Antibody replacements against a UPF0102 protein

The target was the UPF0102 protein CW354_07245 from Parvularculaceae.

Target sequence: MTPGAETDRRRRAERGGRRAEFLASLTLMLKGFAILERRFKTPAGEIDLIAKRGPLLVFAKVKARGTADQAVEAVTASARRRIERAAGLFLARRAHLAECVMRYDILAVSGLRVRHKPDAWREGE

Starting antibody Fv, numbered sequentially along each chain: VH: EVKLVESGGGLVQPGGSLKLSCATSGFTFSNALFYWVRQNSEKRLEWVAFINPDGKPTFYADIVKGRFTISRDNAKNTLYLQMSRLKSEDTAMYYCTRLEAIMVTPNEVQLISSDWGQGTLVTVSA VL: DIQMTQTTSSLSASLGDRVTISCRASQDIDGYLNWYQQKPDGTVKLLIFYASRLYSGVPSRFSGSGSGTDYSLTISNLEQEDIATYFCQQTDEFPPTFGGGTKLEIL

Predicted complex (target, then binder):
């Protein structure tokens, strides 16, 4: 594998991820969510989008995949655990959100369209 | 009434630069998405560039990447396309379009080009 | 990139006719297909989105159908104002590509 080919592949993935994140955030806003954070980074992991609608707090993983099923299959158990740990760190400094109902969602993005899988997994699954 | 009005087109030599403007009214500009589409002399429509409400991220068609820059001024309700190192193949009518997000099923959203400007002609000729 | 093909580049019909304009995608686009009308003066308007949904303000004589790779726009009871070029566009994958257009003329 040549260095140039690996760098090009990484750049394409980053462009896809940024495009996907943007369209995913639009989808959540259309459903009445306020976006609280984008690319929330912690030592334990990263969350693509954090959004809130009333008492519902959503931690979303965004995948540049054609179907919701493909996107769900692409989020590994280890990725889910990292997102869950990052969610804990997010909440640790935001006591006013402590009574929110937490939900983990996946958004599959392709082209100019988004498919939303609400409640894609539960903590520990 | 939604209005989009392009300007800044004209005749330019290869290697030259132009800046297109798209003045808008009739909707909340700061929340809107836009892209530029161009139509060549053979009437082929081609997506050029895309911008979100906060000005990032921006995306470009491969054939214009590195040469064109899409931007917006939310205070002036105006979208821009800065074109540099122009080539004869960039000769086209340039349209700005407003994208509208539509929920097509309970869990699926599509962006549509709901409103188009009248276009501004760019001619790149020696 | 997904190629969008409109094999008929030009079509002639009479007032009152029903015409069908075809569009084919190089791969399954799962109904993410739009239709646009471009008048002779260059004005472009959205007609149909999501293969069959009529955009607000568009006359009901316009309709869209299809799935997978094959889609069509039908215009019933043609009127003089329907003189235009019609373009399909897929939005399933970037870049959002357009068909080559079908020019409709009324005899």
């Amino acid at each position: 594998m040549t260095p140039g080919a690996e760098t090009d592949r990484r750049r394409r993935a980053e462009r896809g991820g940024r495009r996907a994140e943007f369209l995913a955030s639009l989808t959540l806003m259309l459903k009445g969510f306020a976006i609280l954070e984008r690319r929330f980074k912690t030592p334990a992991g990263e969350i693509d989008l954090i959004a809130k609608r009333g008492p519902l707090l959503v931690f979303a993983k965004v995948k540049a995949r054609g179907t919701a099923d493909q996107a769900v299959e692409a989020v590994t158990a280890s990725a889910r655990r990292r997102i869950e740990r990052a969610a804990g760190l997010f909440l640790a400094r935001r006591a006013h959100l402590a009574e929110c109902v937490m939900r983990y969602d996946i958004l599959a993005v392709s082209g100019l369209r988004v498919r939303h899988k609400p409640d894609a997994w539960r903590e520990g699954e | 009434e939604v209005k989009l009005v392009e300007s800044g087109g004209g005749l330019v030599q290869p290697g030259g630069s132009l800046k297109l403007s798209c003045a808008t009214s009739g909707f909340t500009f700061s929340n809107a998405l836009f892209y530029w589409v161009r139509q060549n002399s053979e009437k082929r429509l081609e997506w050029v560039a895309f911008i979100n409400p906060d000005g990032k991220p921006t995306f470009y068609a491969d054939i214009v990447k590195g040469r064109f820059t899409i931007s917006r001024d939310n205070a002036k309700n105006t979208l821009y396309l800065q074109m540099s190192r122009l080539k004869s193949e960039d000769t086209a009518m340039y349209y700005c379009t407003r994208l509208e997000a539509i929920m097509v099923t309970p869990n699926e959203v599509q962006l549509i080009s709901s409103d188009w400007g009248q276009g501004t002609l760019v001619t790149v000729s020696a | 990139d997904i190629q969008m093909t409109q094999t008929t580049s030009s079509l002639s019909a009479s007032l009152g006719d029903r015409v069908t304009i075809s569009c084919r995608a190089s791969q399954d686009i799962d109904g993410y297909l739009n239709w646009y009308q471009q008048k002779p003066d260059g004005t472009v308007k959205l007609l149909i989105f999501y293969a069959s949904r009529l955009y607000s303000g568009v006359p009901s004589r316009f309709s869209g159908s299809g799935s997978g790779t094959d889609y069509s726009l039908t215009i019933s009871n043609l009127e003089q104002e329907d003189i235009a070029t019609y373009f399909c566009q897929q939005t399933d994958e970037f870049p959002p590509t357009f068909g080559g257009g079908t020019k409709l003329e009324i005899l």

All structures and effects described here were predicted by computation, and none was measured.

The first candidate, heavy-chain F59Y in CDR-H2, was predicted to strengthen binding and became the current lead. The phenylalanine had rested against target R19, whereas the tyrosine only grazed it. The added hydroxyl made the ring more polar, but no new hydrogen bond appeared, so the contacts did not explain the gain.

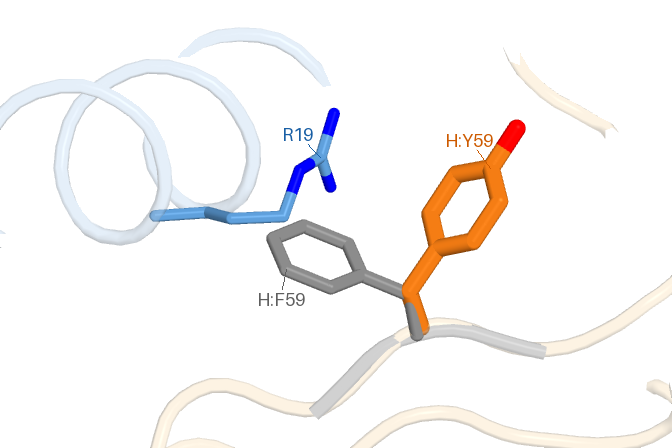
Heavy-chain F59Y beside target R19, with the old side chain in gray, the new one in orange and the target in blue. The close-ups each come from a single predicted structure, whose polar contacts are dashed; the text goes by what most predictions agree on, which may be fewer bonds.

Heavy-chain A101T in CDR-H3 was predicted to be very damaging and was dropped. Alanine had packed against target L26, while threonine merely brushed target L30. Elsewhere, light-chain D30 gained a salt bridge to target R113, and light-chain P96 lost contact with target L112. A larger, partly polar side chain may have fitted poorly against the helix leucines and shifted the interface.

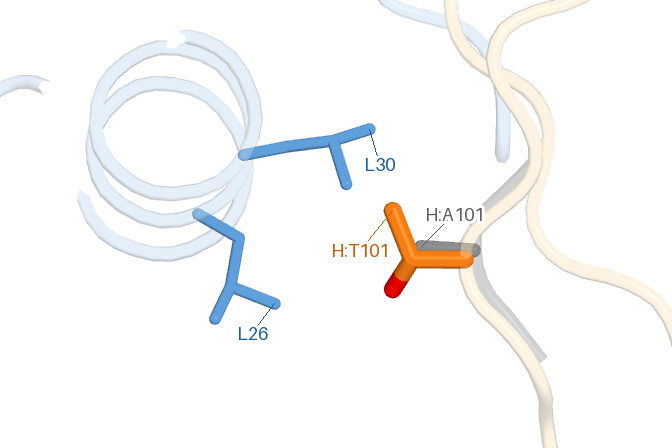
Heavy-chain A101T near target L26 and L30.

Heavy-chain E108Y/light-chain T91F was expected to reduce affinity sharply. The CDR-H3 glutamate had formed a salt bridge with target R115, and the CDR-L3 threonine had held target L112 through packing and a backbone hydrogen bond. The candidate could not be placed reliably on the target. Lost charge pairing or crowding by the phenylalanine could have been responsible, but their effects were not separable.

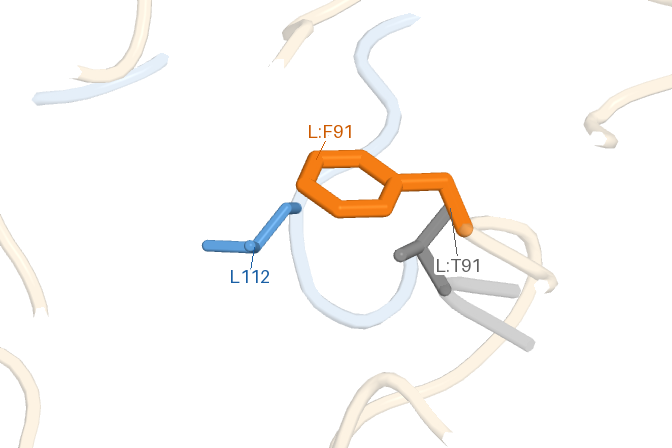
Light-chain T91F next to target L112.

Heavy-chain P57A in CDR-H2 was predicted to weaken binding greatly. Proline had made only glancing contact with target R15, yet the alanine version had no dependable binding mode. So small a contact hardly accounted for the loss. Because proline restricts the backbone, it may have mattered mainly for the shape of the loop.

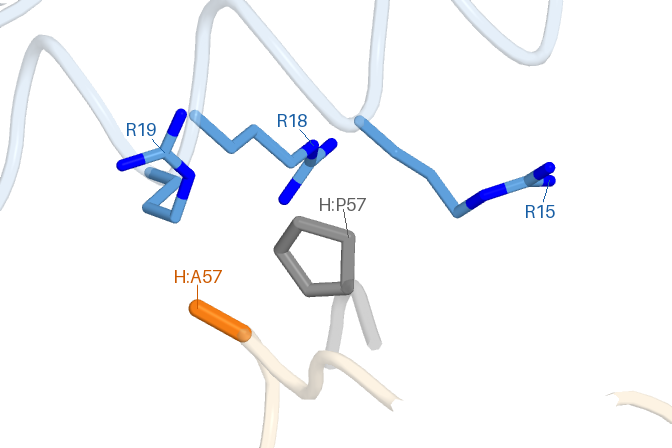
Heavy-chain P57A with target R15, R18 and R19.

For heavy-chain E108L/light-chain D92Y, the prediction was again much weaker binding. The glutamate had paired with target R115, while the CDR-L3 aspartate had paired with target R113 and used its backbone to hydrogen-bond to target S110 and G111. No convincing complex emerged. Removing both acids probably left these arginines poorly matched, although neither replacement could be blamed individually.

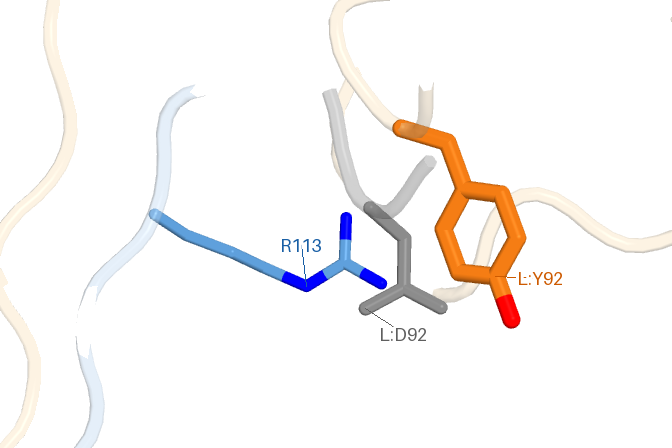
Light-chain D92Y beside target R113.

Heavy-chain M103P in CDR-H3 was predicted to be highly damaging. Methionine had lain against target L30 and K31, and with proline the antibody's placement became uncertain. Proline lacks both methionine's reach and a backbone NH, so it may have removed packing on the helix while also distorting the loop.

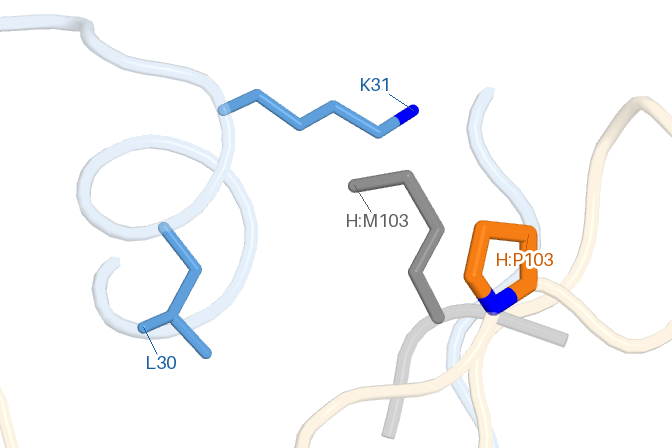
Heavy-chain M103P alongside target L30 and K31.

Heavy-chain L111Q, also in CDR-H3, was expected to reduce affinity severely. Leucine had nestled against target L23 and L112 and shared a backbone hydrogen bond with the latter. Glutamine gave no trustworthy model of the complex. Although similar in size, it carries a polar amide, which was probably costly to bury between two leucines.

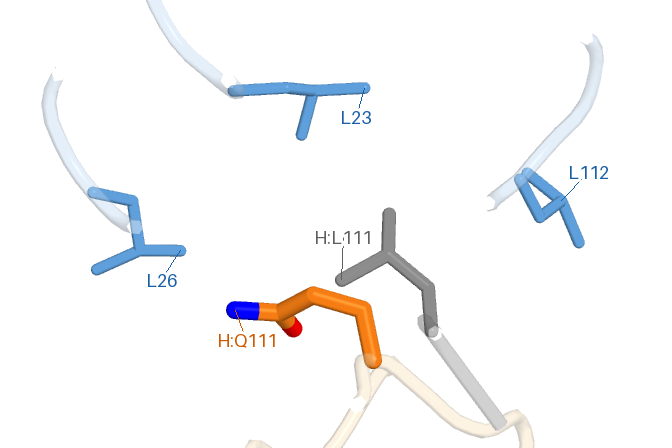
Heavy-chain L111Q among target L23, L26 and L112.

Heavy-chain P57E was predicted to weaken binding greatly. Where proline had lightly touched target R15, glutamate left the binding mode unresolved. An acid might seem suited to this arginine-rich helix, but it fared as poorly as alanine, which supported the inference that the loop depended on proline's geometry.

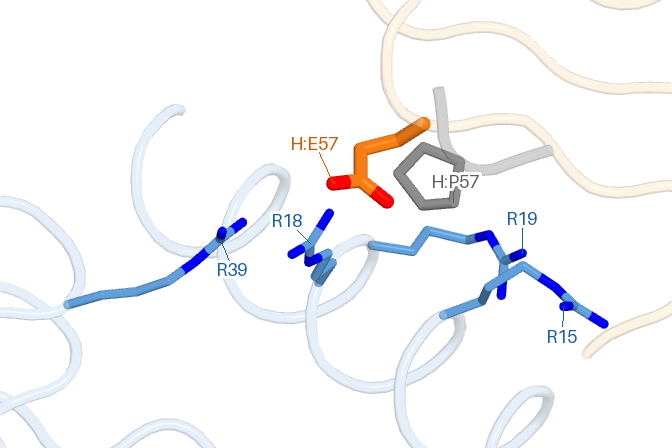
Heavy-chain P57E with target R15, R18, R19 and R39.

Heavy-chain P57H/L111V was predicted to be very damaging, leaving the F59Y design as the current lead. It replaced both the proline near target R15 and the leucine against target L23 and L112, and no reliable complex was obtained. The earlier results made the loss of proline a plausible cause, but this pair could not reveal the effect of valine itself.

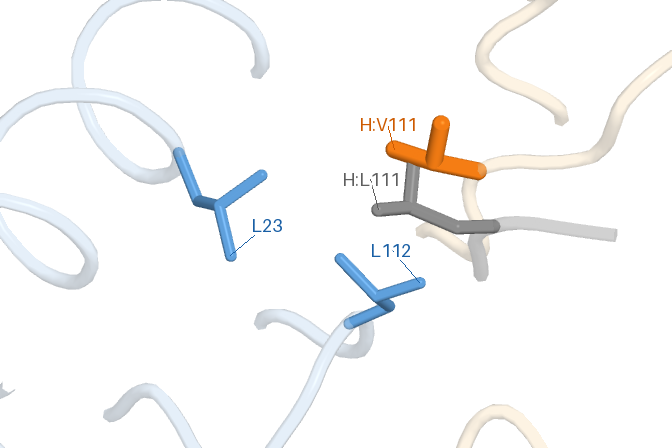
Heavy-chain L111V near target L23 and L112.

Heavy-chain N107H/L111F was predicted to be tolerated, with little net change, and was not carried forward. In CDR-H3, histidine kept asparagine's backbone hydrogen bond to target H116 and its contact with target P118, but lost the hydrogen bond to target K31 and the packing against H116. Phenylalanine preserved leucine's contacts and also reached target L26. A gain may have offset a loss, or both replacements may have been nearly neutral.

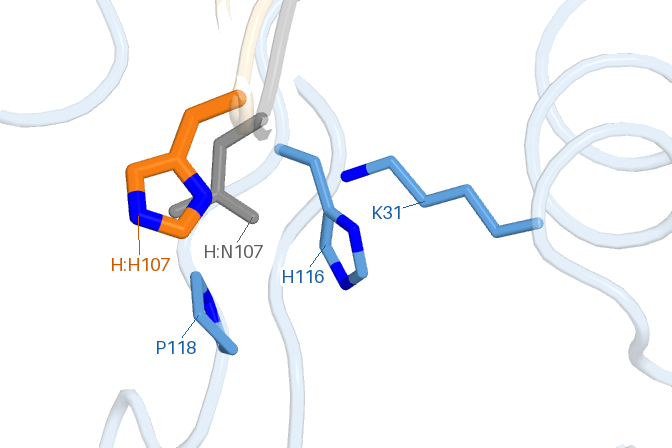
Heavy-chain N107H with target K31, H116 and P118.

Light-chain D30W in CDR-L1 was expected to reduce affinity greatly. Aspartate had formed a salt bridge with target R115, and the tryptophan version found no well-defined position on the target. A bulky neutral ring could not supply that charge pairing and may also have been hard to accommodate.

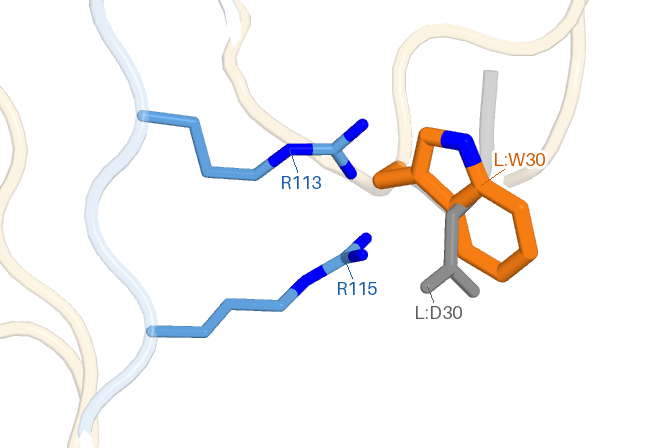
Light-chain D30W near target R113 and R115.

Heavy-chain L111V/light-chain T91V was predicted to be advantageous, and both replacements joined heavy-chain F59Y in the current lead. Each valine retained its predecessor's packing and backbone hydrogen bond with target L112, although the heavy-chain one no longer reached target L23. Light-chain Y32 gained packing and a hydrogen bond with target R115. Exchanging threonine's hydroxyl for a methyl may have suited the nonpolar target L112, but neither replacement was tested alone. The result also suggested that histidine had been the main problem in heavy-chain P57H/L111V.

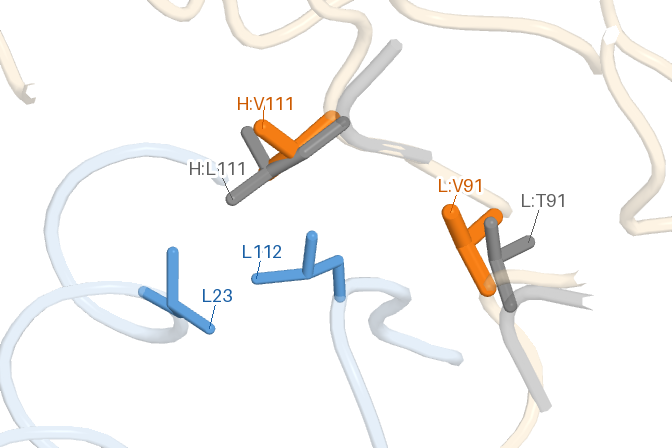
Light-chain T91V and heavy-chain L111V with target L23 and L112.

On this background, heavy-chain V111R was predicted to weaken binding severely. Valine had contacted target L112 through both side chain and backbone, whereas arginine yielded no credible bound arrangement. A long, charged side chain probably could not settle into this hydrophobic site, consistent with the glutamine result.

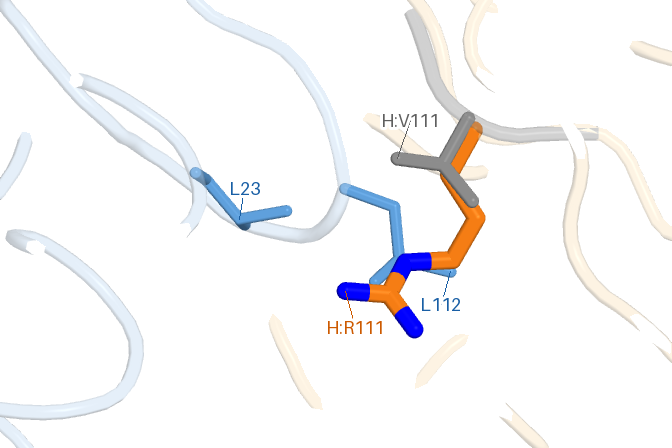
Heavy-chain V111R beside target L23 and L112.

Heavy-chain V109M in CDR-H3 was expected to enhance affinity and was added to the current lead. Valine had packed against target T27 and L30. Methionine gave up L30 but touched target L23, T27 and V114, and the backbone hydrogen bond to V114 persisted. Heavy-chain M103 also gained contact with target T27. The longer, flexible side chain seemed to fill the space between helix and strand better, restoring contact with target L23, which shortening heavy-chain residue 111 had given up.

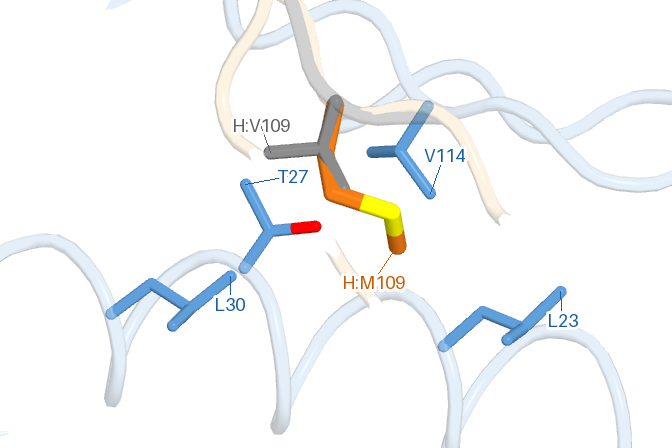
Heavy-chain V109M among target L23, T27, L30 and V114.

Heavy-chain I102P in CDR-H3 was predicted to weaken binding and was not kept. Isoleucine had only skimmed target L30, and proline made no consistent target contact. In CDR-H2, the backbone of heavy-chain T58 lost its hydrogen bond to target R19, suggesting that the backbone constraint had effects beyond its own loop.

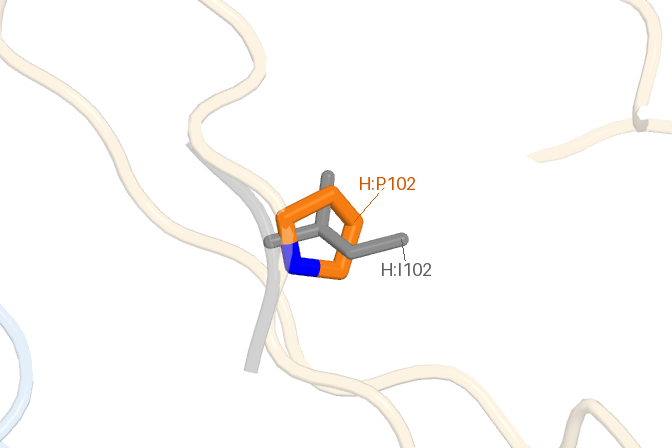
Heavy-chain I102P, with no target residue close enough to be drawn.

The best design overall combined heavy-chain F59Y/V109M/L111V with light-chain T91V. It was predicted to bind much more strongly than the starting antibody, and its interface was modelled with confidence.

Final sequence: VH: EVKLVESGGGLVQPGGSLKLSCATSGFTFSNALFYWVRQNSEKRLEWVAFINPDGKPTYYADIVKGRFTISRDNAKNTLYLQMSRLKSEDTAMYYCTRLEAIMVTPNEMQVISSDWGQGTLVTVSA VL: DIQMTQTTSSLSASLGDRVTISCRASQDIDGYLNWYQQKPDGTVKLLIFYASRLYSGVPSRFSGSGSGTDYSLTISNLEQEDIATYFCQQVDEFPPTFGGGTKLEIL

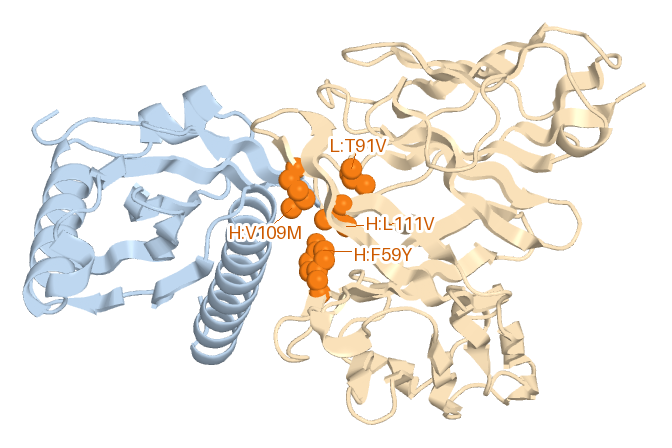
The final complex, with the target in pale blue, the antibody in pale orange and the replaced side chains as orange spheres.

Taken together, the predictions favored a binder whose CDR-H3 backbone paired with the target, linking heavy-chain 107, 109 and 111 to target H116, V114 and L112. Around this pairing they favored nonpolar side chains of suitable size: valines at heavy-chain 111 and light-chain 91 against target L112, and methionines at heavy-chain 103 and 109 against the helix. Acids at heavy-chain 108 and light-chain 30 and 92 matched target R115 and R113. In CDR-H2, proline was preferred at heavy-chain 57 and tyrosine at 59. Heavy-chain L33, N52 and P53 covered target F22, although they were never varied.

The predictions argued against polar or charged side chains at heavy-chain 111, threonine in place of the small heavy-chain A101, and new prolines at heavy-chain 102 or 103. They also disfavored every candidate that removed heavy-chain P57 or traded an arginine-facing acid for a hydrophobic or aromatic residue.